# Shaping a minibinder against a bacterial amidase

Target, a bacterial nicotinamidase-related amidase: MKHHPSLLQRDQAALLIIDVQERLVTAMANRAGVEQAIGLLQQGLNLLQVPTLLTEQYPKGLGPTLASIRQAAGGADCIEKTTFSCCGEQSFWPALEALQRRQIIVTGMETHVCVLQTVLDLLQAGYQVHVPISATCSRSDANRDNALRRMEQAGAILTNVESVLFELLRAAGSAEFKAISKLIV

Starting minibinder, 65 residues: RKTVRELLDEAFEQFEAQKDKGTVTVEILGQEFTFKVDPDDPADPGEVFLELMAAVHQVAAEAAQ

Folding the sequences together gives this model.
Amino acid sequence: MKHHPSLLQRDQAALLIIDVQERLVTAMANRAGVEQAIGLLQQGLNLLQVPTLLTEQYPKGLGPTLASIRQAAGGADCIEKTTFSCCGEQSFWPALEALQRRQIIVTGMETHVCVLQTVLDLLQAGYQVHVPISATCSRSDANRDNALRRMEQAGAILTNVESVLFELLRAAGSAEFKAISKLIV
Amino acid sequence: RKTVRELLDEAFEQFEAQKDKGTVTVEILGQEFTFKVDPDDPADPGEVFLELMAAVHQVAAEAAQ
Repeated sequence: MKHHPSLLQRDQAALLIIDVQERLVTAMANRAGVEQAIGLLQQGLNLLQVPTLLTEQYPKGLGPTLASIRQAAGGADCIEKTTFSCCGEQSFWPALEALQRRQIIVTGMETHVCVLQTVLDLLQAGYQVHVPISATCSRSDANRDNALRRMEQAGAILTNVESVLFELLRAAGSAEFKAISKLIV
Repeated sequence: RKTVRELLDEAFEQFEAQKDKGTVTVEILGQEFTFKVDPDDPADPGEVFLELMAAVHQVAAEAAQ
């Protein structure tokens, strides 16, 4: 049986965490919620061996990625950039291509700046993009909500943490399912 | 001719030298920008730096016209 191509597949999925940095999060409207959502994604996706890529916007000024997120990412590459879209940074493409994944789960901040522009560029480059909406934030909720509508109009799949993890699991009963169910419940 | 990264490095250096003074003035390609910094507000450095970054990008875009 062929599944709908929009369902996440373990061998096609990768997690992109955009600019979740110490000095940027202090300005966000919902830092705690985004941190929790990304943390759940990291724990679940690590169990499913889905790879991660990180980016940082000018870390001299905005500081490094939050320690908990950086630590949960293990040996994942972190691409420093000064462009808003990750795709404008030349070192980003080789790092993304090296993962050999065509379904990108995009998270981070700000929803209406770096996330929005990256999502649009990834779609233009032919990637399938999933955006768990609780895993994005902006300084303004209105700007976040507007950007999410623009992403959806452009063909991004707006989703949530549970749907991401359950799509990748496909069925109940495995050890992976039990471990992931404990994270969520 | 200067890249956004080079402009950010220069602006960040000026900012860091002044950040404890409560008022920071940064020159980006001949334009001055003034920022008020509250040393007692832990959220303020991030918000002020976002304003600085926006100024750098705006000046860089104007120069590219």

The site combined helical target residues, including L24, A27, K60, G61 and L62, with the strand residue Q57 and the loop residues Y58, T82, F84 and R139. On the binder's first helix, L8, D9 and F12 gathered around target Y58, while R5 rested on T82. On its second helix, F49, L50 and M53 supplied nonpolar packing, E47 lay against target A27, and H57 reached T82 and F84.

All structures and binding outcomes here came from computation, and none was measured. Each variant was built on the current lead, the best design up to that point, and compared with it.

## Variant 1: D9E and G46N

With D9E and G46N, computed binding went down sharply, and no reliable pose emerged. Binder D9 had formed hydrogen bonds with target Y58 and a salt bridge with K60, while G46 had only grazed R23 and T26. Glutamate's extra length could have misplaced the charge, or asparagine could have suited its surroundings poorly. This pair could not separate those possibilities.

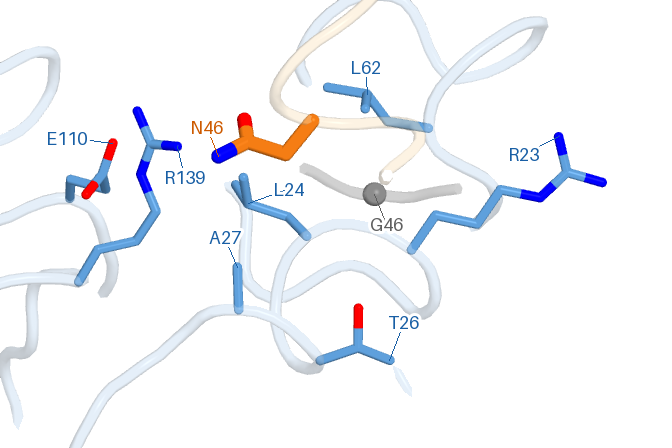
G46N beside target R23, L24, T26, A27 and R139, with the old side chain in gray, the new one in orange and target residues in blue. Here and below, any dashes link polar atoms that lie close in one sampled model; some don't hold up in repeat predictions, and the text doesn't count them.

## Variant 2: F12L and M53L

F12L and M53L left computed binding about level, so the lead was unchanged. On the first helix, L12 kept phenylalanine's contacts with target Y58 and K60 but missed G61. On the second, L53 still met target Q57 and exchanged L62 for F84. Both replacements remained hydrophobic, which probably explained the tolerance.

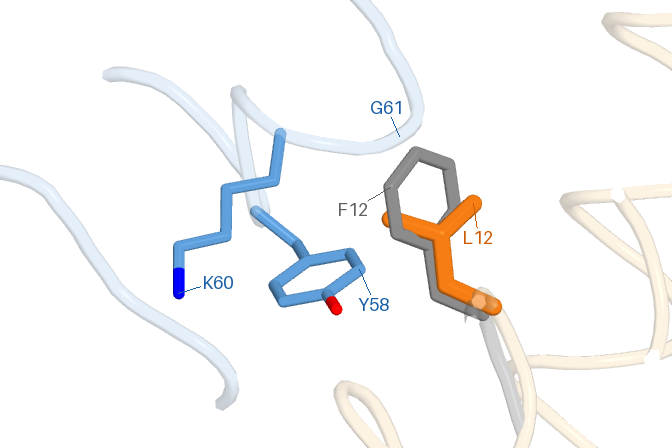
F12L near target Y58, K60 and G61.

## Variant 3: F12Q and E47F

Computed binding fell steeply with F12Q and E47F, and the complex could not be modelled with confidence. Glutamine put a polar amide where binder F12 had covered target Y58, K60 and G61. Phenylalanine replaced an acid beside target A27. Losing the nonpolar cover was a plausible cost, though either mutation could have contributed.

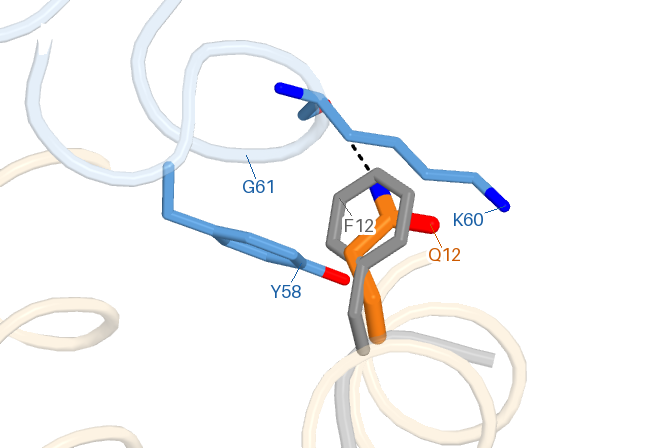
F12Q with target Y58, K60 and G61.

## Variant 4: L50F and M53F

The pair L50F and M53F sent computed binding down and left the pose uncertain. Binder L50 had fitted against target L24 and R139, and M53 against Q57 and L62. Two rigid rings on neighboring helical turns may have been too bulky for spaces that aliphatic chains had filled.

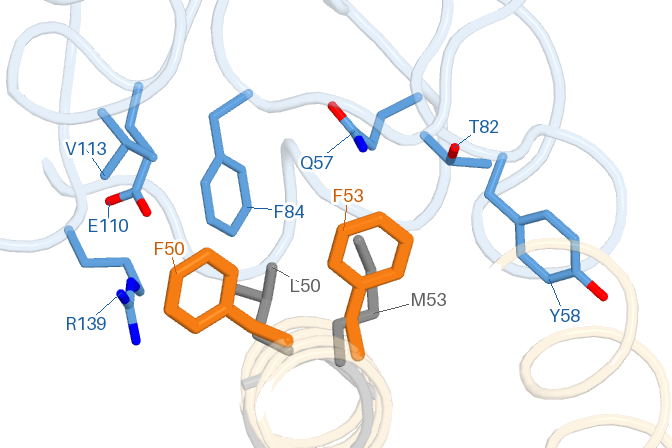
L50F and M53F among target Q57, Y58, F84, V113 and R139.

## Variant 5: D9G and F49Y

D9G with F49Y brought a large drop in computed binding, with no dependable pose. Glycine removed the carboxylate that had engaged target Y58 and K60. Tyrosine added a hydroxyl to the binder ring that had nestled against Y58, G61 and L62, where a polar group might have lacked a partner. The blame could not be divided.

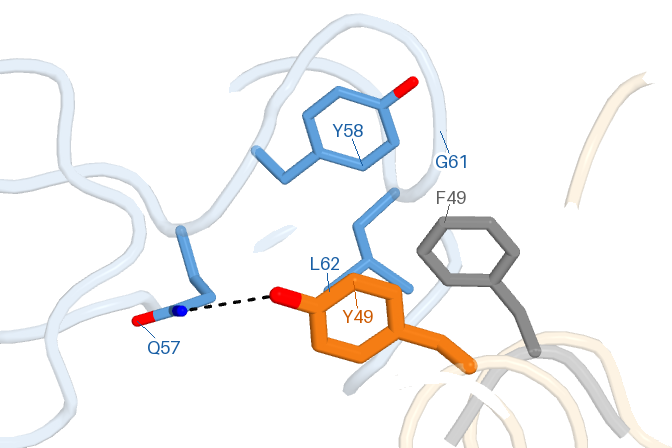
F49Y beside target Q57, Y58, G61 and L62.

## Variant 6: F12V and E47F

For F12V and E47F, computed binding went down. Binder V12 reached only target Y58, giving up K60 and G61. F47 lay against target A27 and R139, and binder G46 gained a backbone hydrogen bond to T26, but these additions evidently did not compensate.

This design differed from variant 3 only at position 12 and lost less, suggesting that a small hydrophobic residue suited that spot better than a polar one.

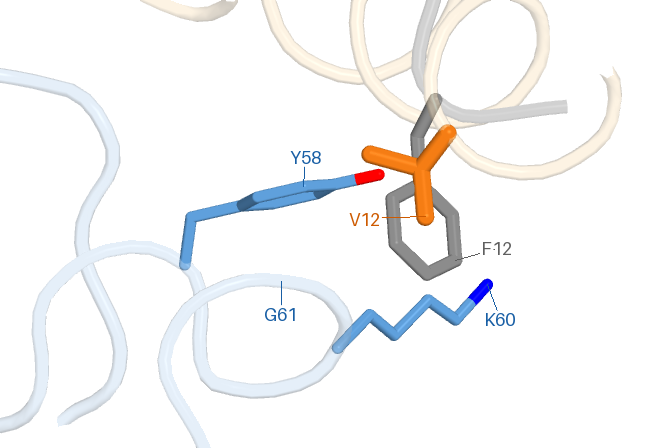
F12V near target Y58, K60 and G61.

## Variant 7: D41S and G46V

D41S and G46V raised computed binding, and this variant became the current lead. Binder loop position 41 had no lasting target contact with either residue. On the second helix, V46 pressed against target R139, whereas glycine had merely brushed R23 and T26.

The pose also shifted. Binder E13 and D44 formed salt bridges with target K60 and R139, respectively, and R5 settled on Y58. Meanwhile, L8 left T82, F49 left G61, and D9 lost its backbone hydrogen bond to Y58. Valine's added nonpolar surface was the likelier source of the gain, but it was never tested alone.

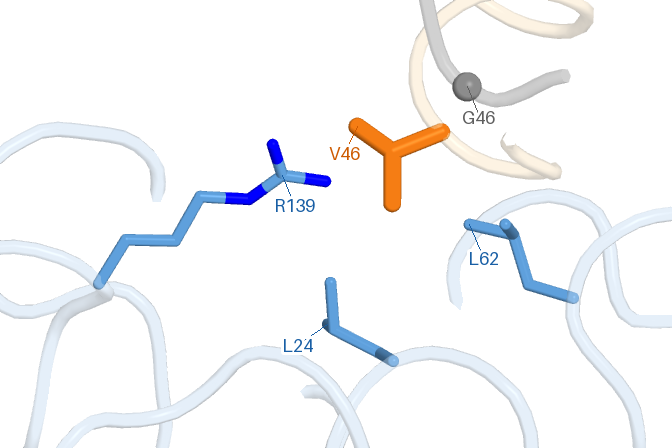
G46V with target L24, L62 and R139, the old binder overlaid on the new pose.

## Variant 8: D9E

On its own, D9E drove computed binding far down, and no credible pose remained. In the current lead, binder D9 was hydrogen-bonded to target Y58. Glutamate kept the charge and added just one methylene, so the position appeared to demand a particular reach. This mutation could also have accounted for the loss in variant 1.

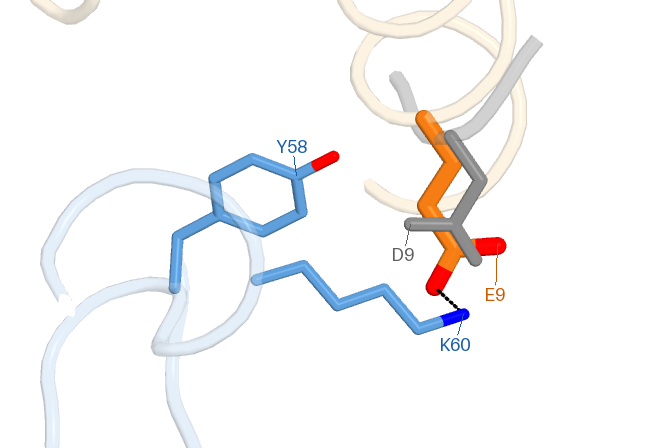
D9E beside target Y58 and K60.

## Variant 9: D9G

Computed binding also dropped heavily with D9G alone, again without a trustworthy pose. Glycine had no side chain to bond to target Y58, and its flexibility may have loosened the binder's first helix. Since D9G was so costly by itself, variant 5 said little about F49Y.

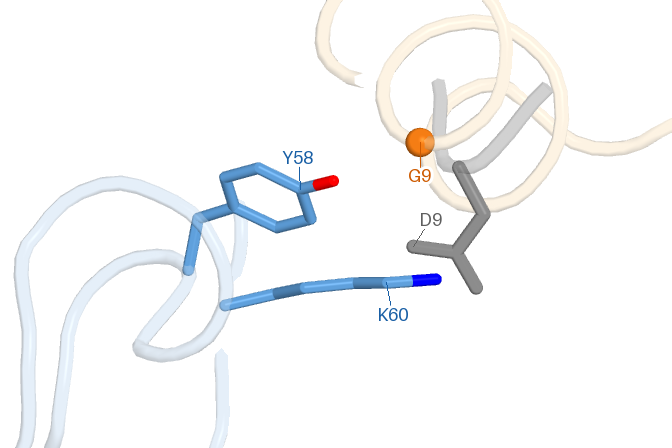
D9G beside target Y58 and K60.

## Variant 10: D44P and F49W

When D44P was combined with F49W, computed binding declined. Binder P44 gave up the salt bridge to target R139 and made a backbone hydrogen bond to R23. W49 lay against target R23 and G61, whereas phenylalanine had met Q57 and Y58.

The binder moved, restoring the contacts of R5 and L8 with target T82 and the D9 backbone bond to Y58, but losing others, including the bridge from E13 to K60. The larger indole may have fitted poorly beside Y58, although proline could have shared responsibility.

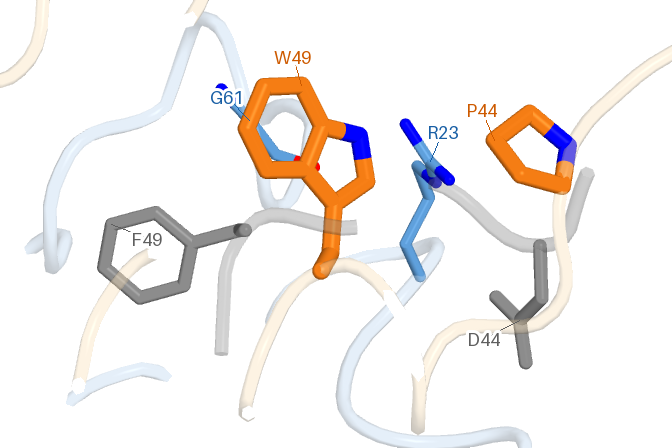
F49W and D44P with target R23 and G61, the old binder superposed on the new pose.

## Variant 11: R5F and L8W

R5F and L8W lowered computed binding greatly and yielded no convincing pose. Binder R5 had leaned on target Y58 and paired with E80, while L8 had met Y58 through both packing and a backbone hydrogen bond. The aromatic replacements removed a charge and probably crowded that tyrosine.

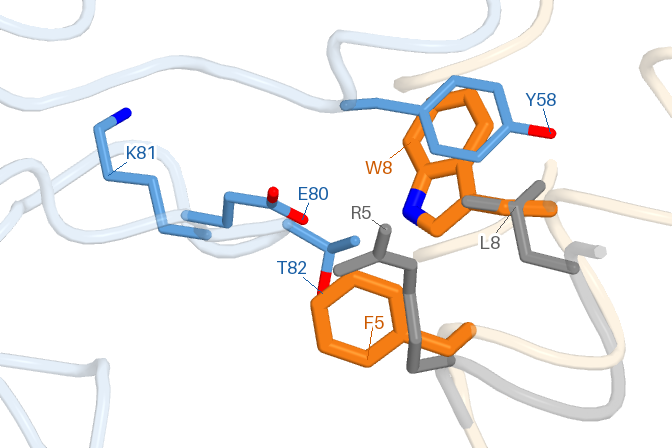
R5F and L8W near target Y58, E80, K81 and T82.

## Variant 12: D44W

Computed binding held roughly steady with D44W, which was not carried forward. Binder W44 traded the salt bridge with target R139 for packing against R23, and P42 gained a backbone hydrogen bond to T26. The bridge thus seemed replaceable, making its loss a less likely explanation for variant 10.

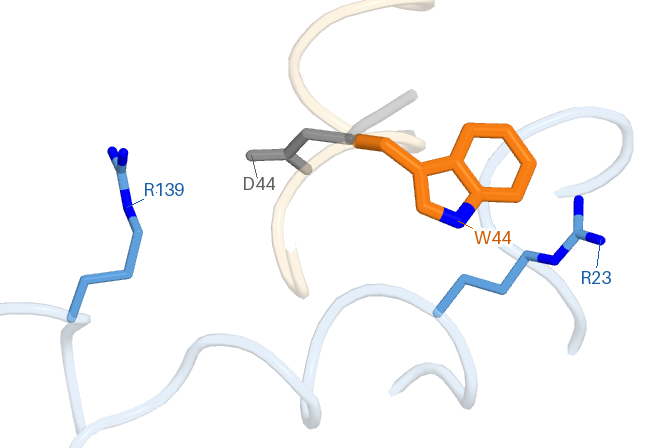
D44W with target R23 and R139.

## Variant 13: P42E

With P42E, computed binding went up, giving a new lead. Proline, at the start of the binder's second helix, had made no persistent target contact, whereas glutamate rested on target T26.

The pose shifted again. Binder R5 and L8 returned to target T82, and D9 regained its backbone hydrogen bond to Y58. R5 released Y58 and E80, and E13 released K60. The mutation alone produced the gain, perhaps through both its own contact and the reseating of the first helix.

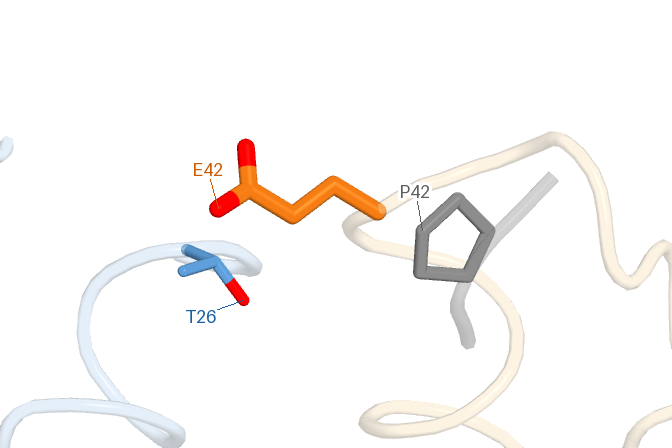
P42E beside target T26, the old binder laid over the new pose.

## Variant 14: L8M and F12M

A steep fall in computed binding followed L8M and F12M. Binder M8 retained its contacts with target Y58 but lost T82, M12 kept Y58 and K60 but lost G61, and M53 slipped away from Y58. Flexible methionines may have enclosed the tyrosine less firmly. However, L12 had also missed G61 in variant 2 with no evident cost, so the contacts did not fully explain so large a fall.

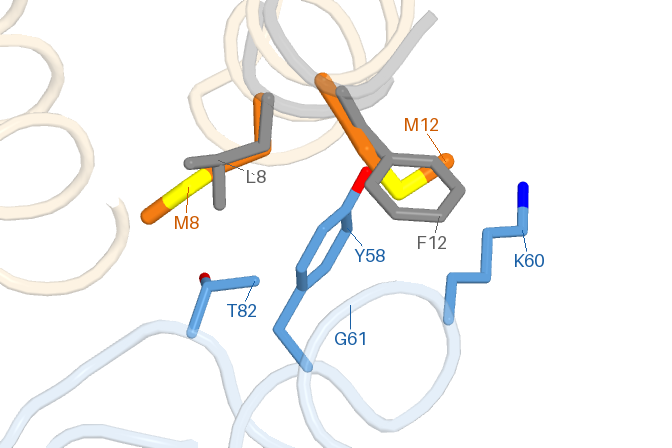
F12M and L8M around target Y58, K60, G61 and T82.

## Variant 15: E47S and A54Q

E47S and A54Q moved computed binding up, and both joined the lead. Binder E47 had only skimmed target A27 and R139, whereas S47 made a backbone hydrogen bond with R139. Q54 lightly touched target F84, where alanine had had no steady contact. The small serine may have let the arginine approach more closely, though the two effects were not separated.

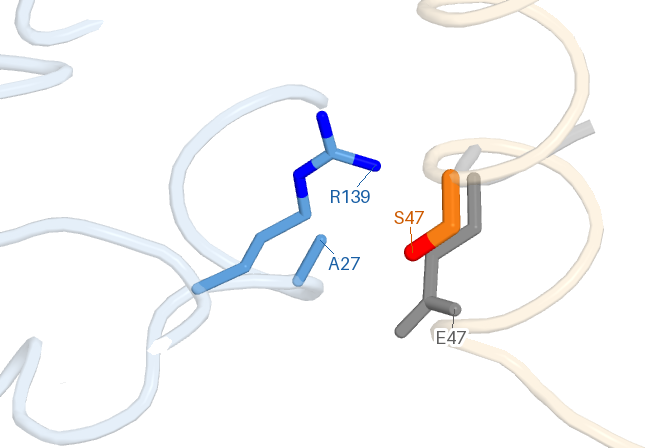
E47S near target A27 and R139.

## Variant 16: P45S and E51D

Computed binding rose with P45S and E51D, making this variant the current lead. Binder S45 brushed target R23, where proline had made no lasting contact. D51 formed a salt bridge with target R139, which the longer glutamate had hardly reached.

Binder S47 added another hydrogen bond to R139 and E42 paired with R23, while M53 lost Q57. Better polar pairing with the two arginines probably underlay the gain, but neither mutation could be credited alone.

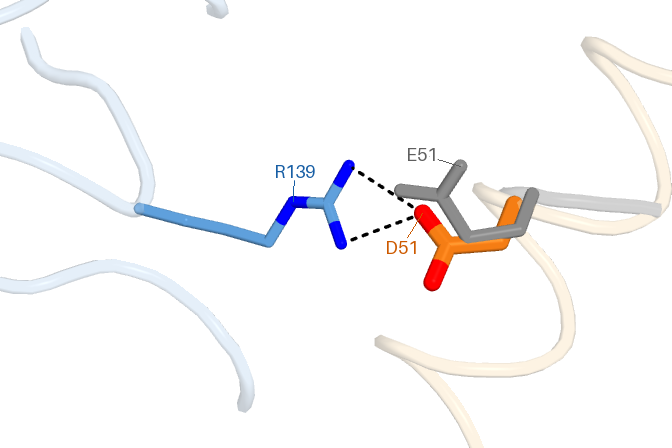
E51D beside target R139.

## The resulting design

Variant 16 was the best overall, carrying D41S, P42E, P45S, G46V, E47S, E51D and A54Q. Its computed binding was far above that of the starting design, and its interface was predicted with confidence.

Final sequence: RKTVRELLDEAFEQFEAQKDKGTVTVEILGQEFTFKVDPDSEADSVSVFLDLMQAVHQVAAEAAQ

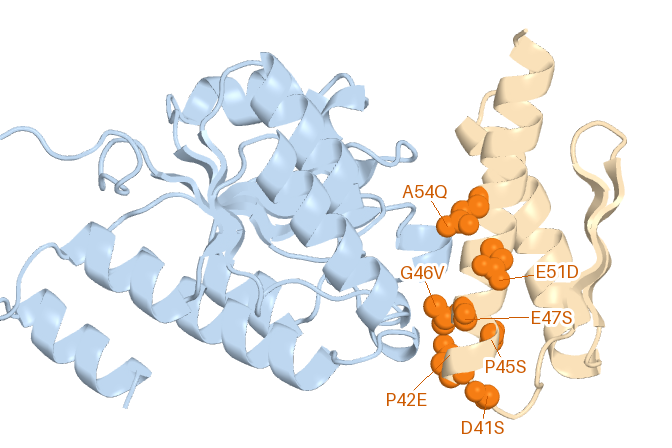
The whole final complex, with the target in pale blue, the binder in pale orange and side chains that differ from the start as orange spheres.

## What the predictions favored

Around target Y58, the predictions favored keeping binder L8, D9, F12 and F49. Aspartate at position 9 was the clearest requirement, as glutamate and glycine each cut computed binding sharply. Position 12 appeared to need a sizeable hydrophobic residue, with leucine tolerated alongside M53L.

On the second helix, the favored design placed aliphatic V46, L50 and M53 over the surface around target L24 and L62. H57 hydrogen-bonded to the backbone of target T82 and lay against F84, although it was never varied. The target's arginines had polar partners: binder E16 and E42 for R23, and S47 and D51 for R139.

Though these were tested only in pairs, the predictions argued against larger aromatics at binder positions 8, 49, 50 and 53, glutamine or valine at 12, and methionines at both 8 and 12. They favored preserving the fit around target Y58 while adding modest packing and well-placed polar groups toward R23, T26 and R139.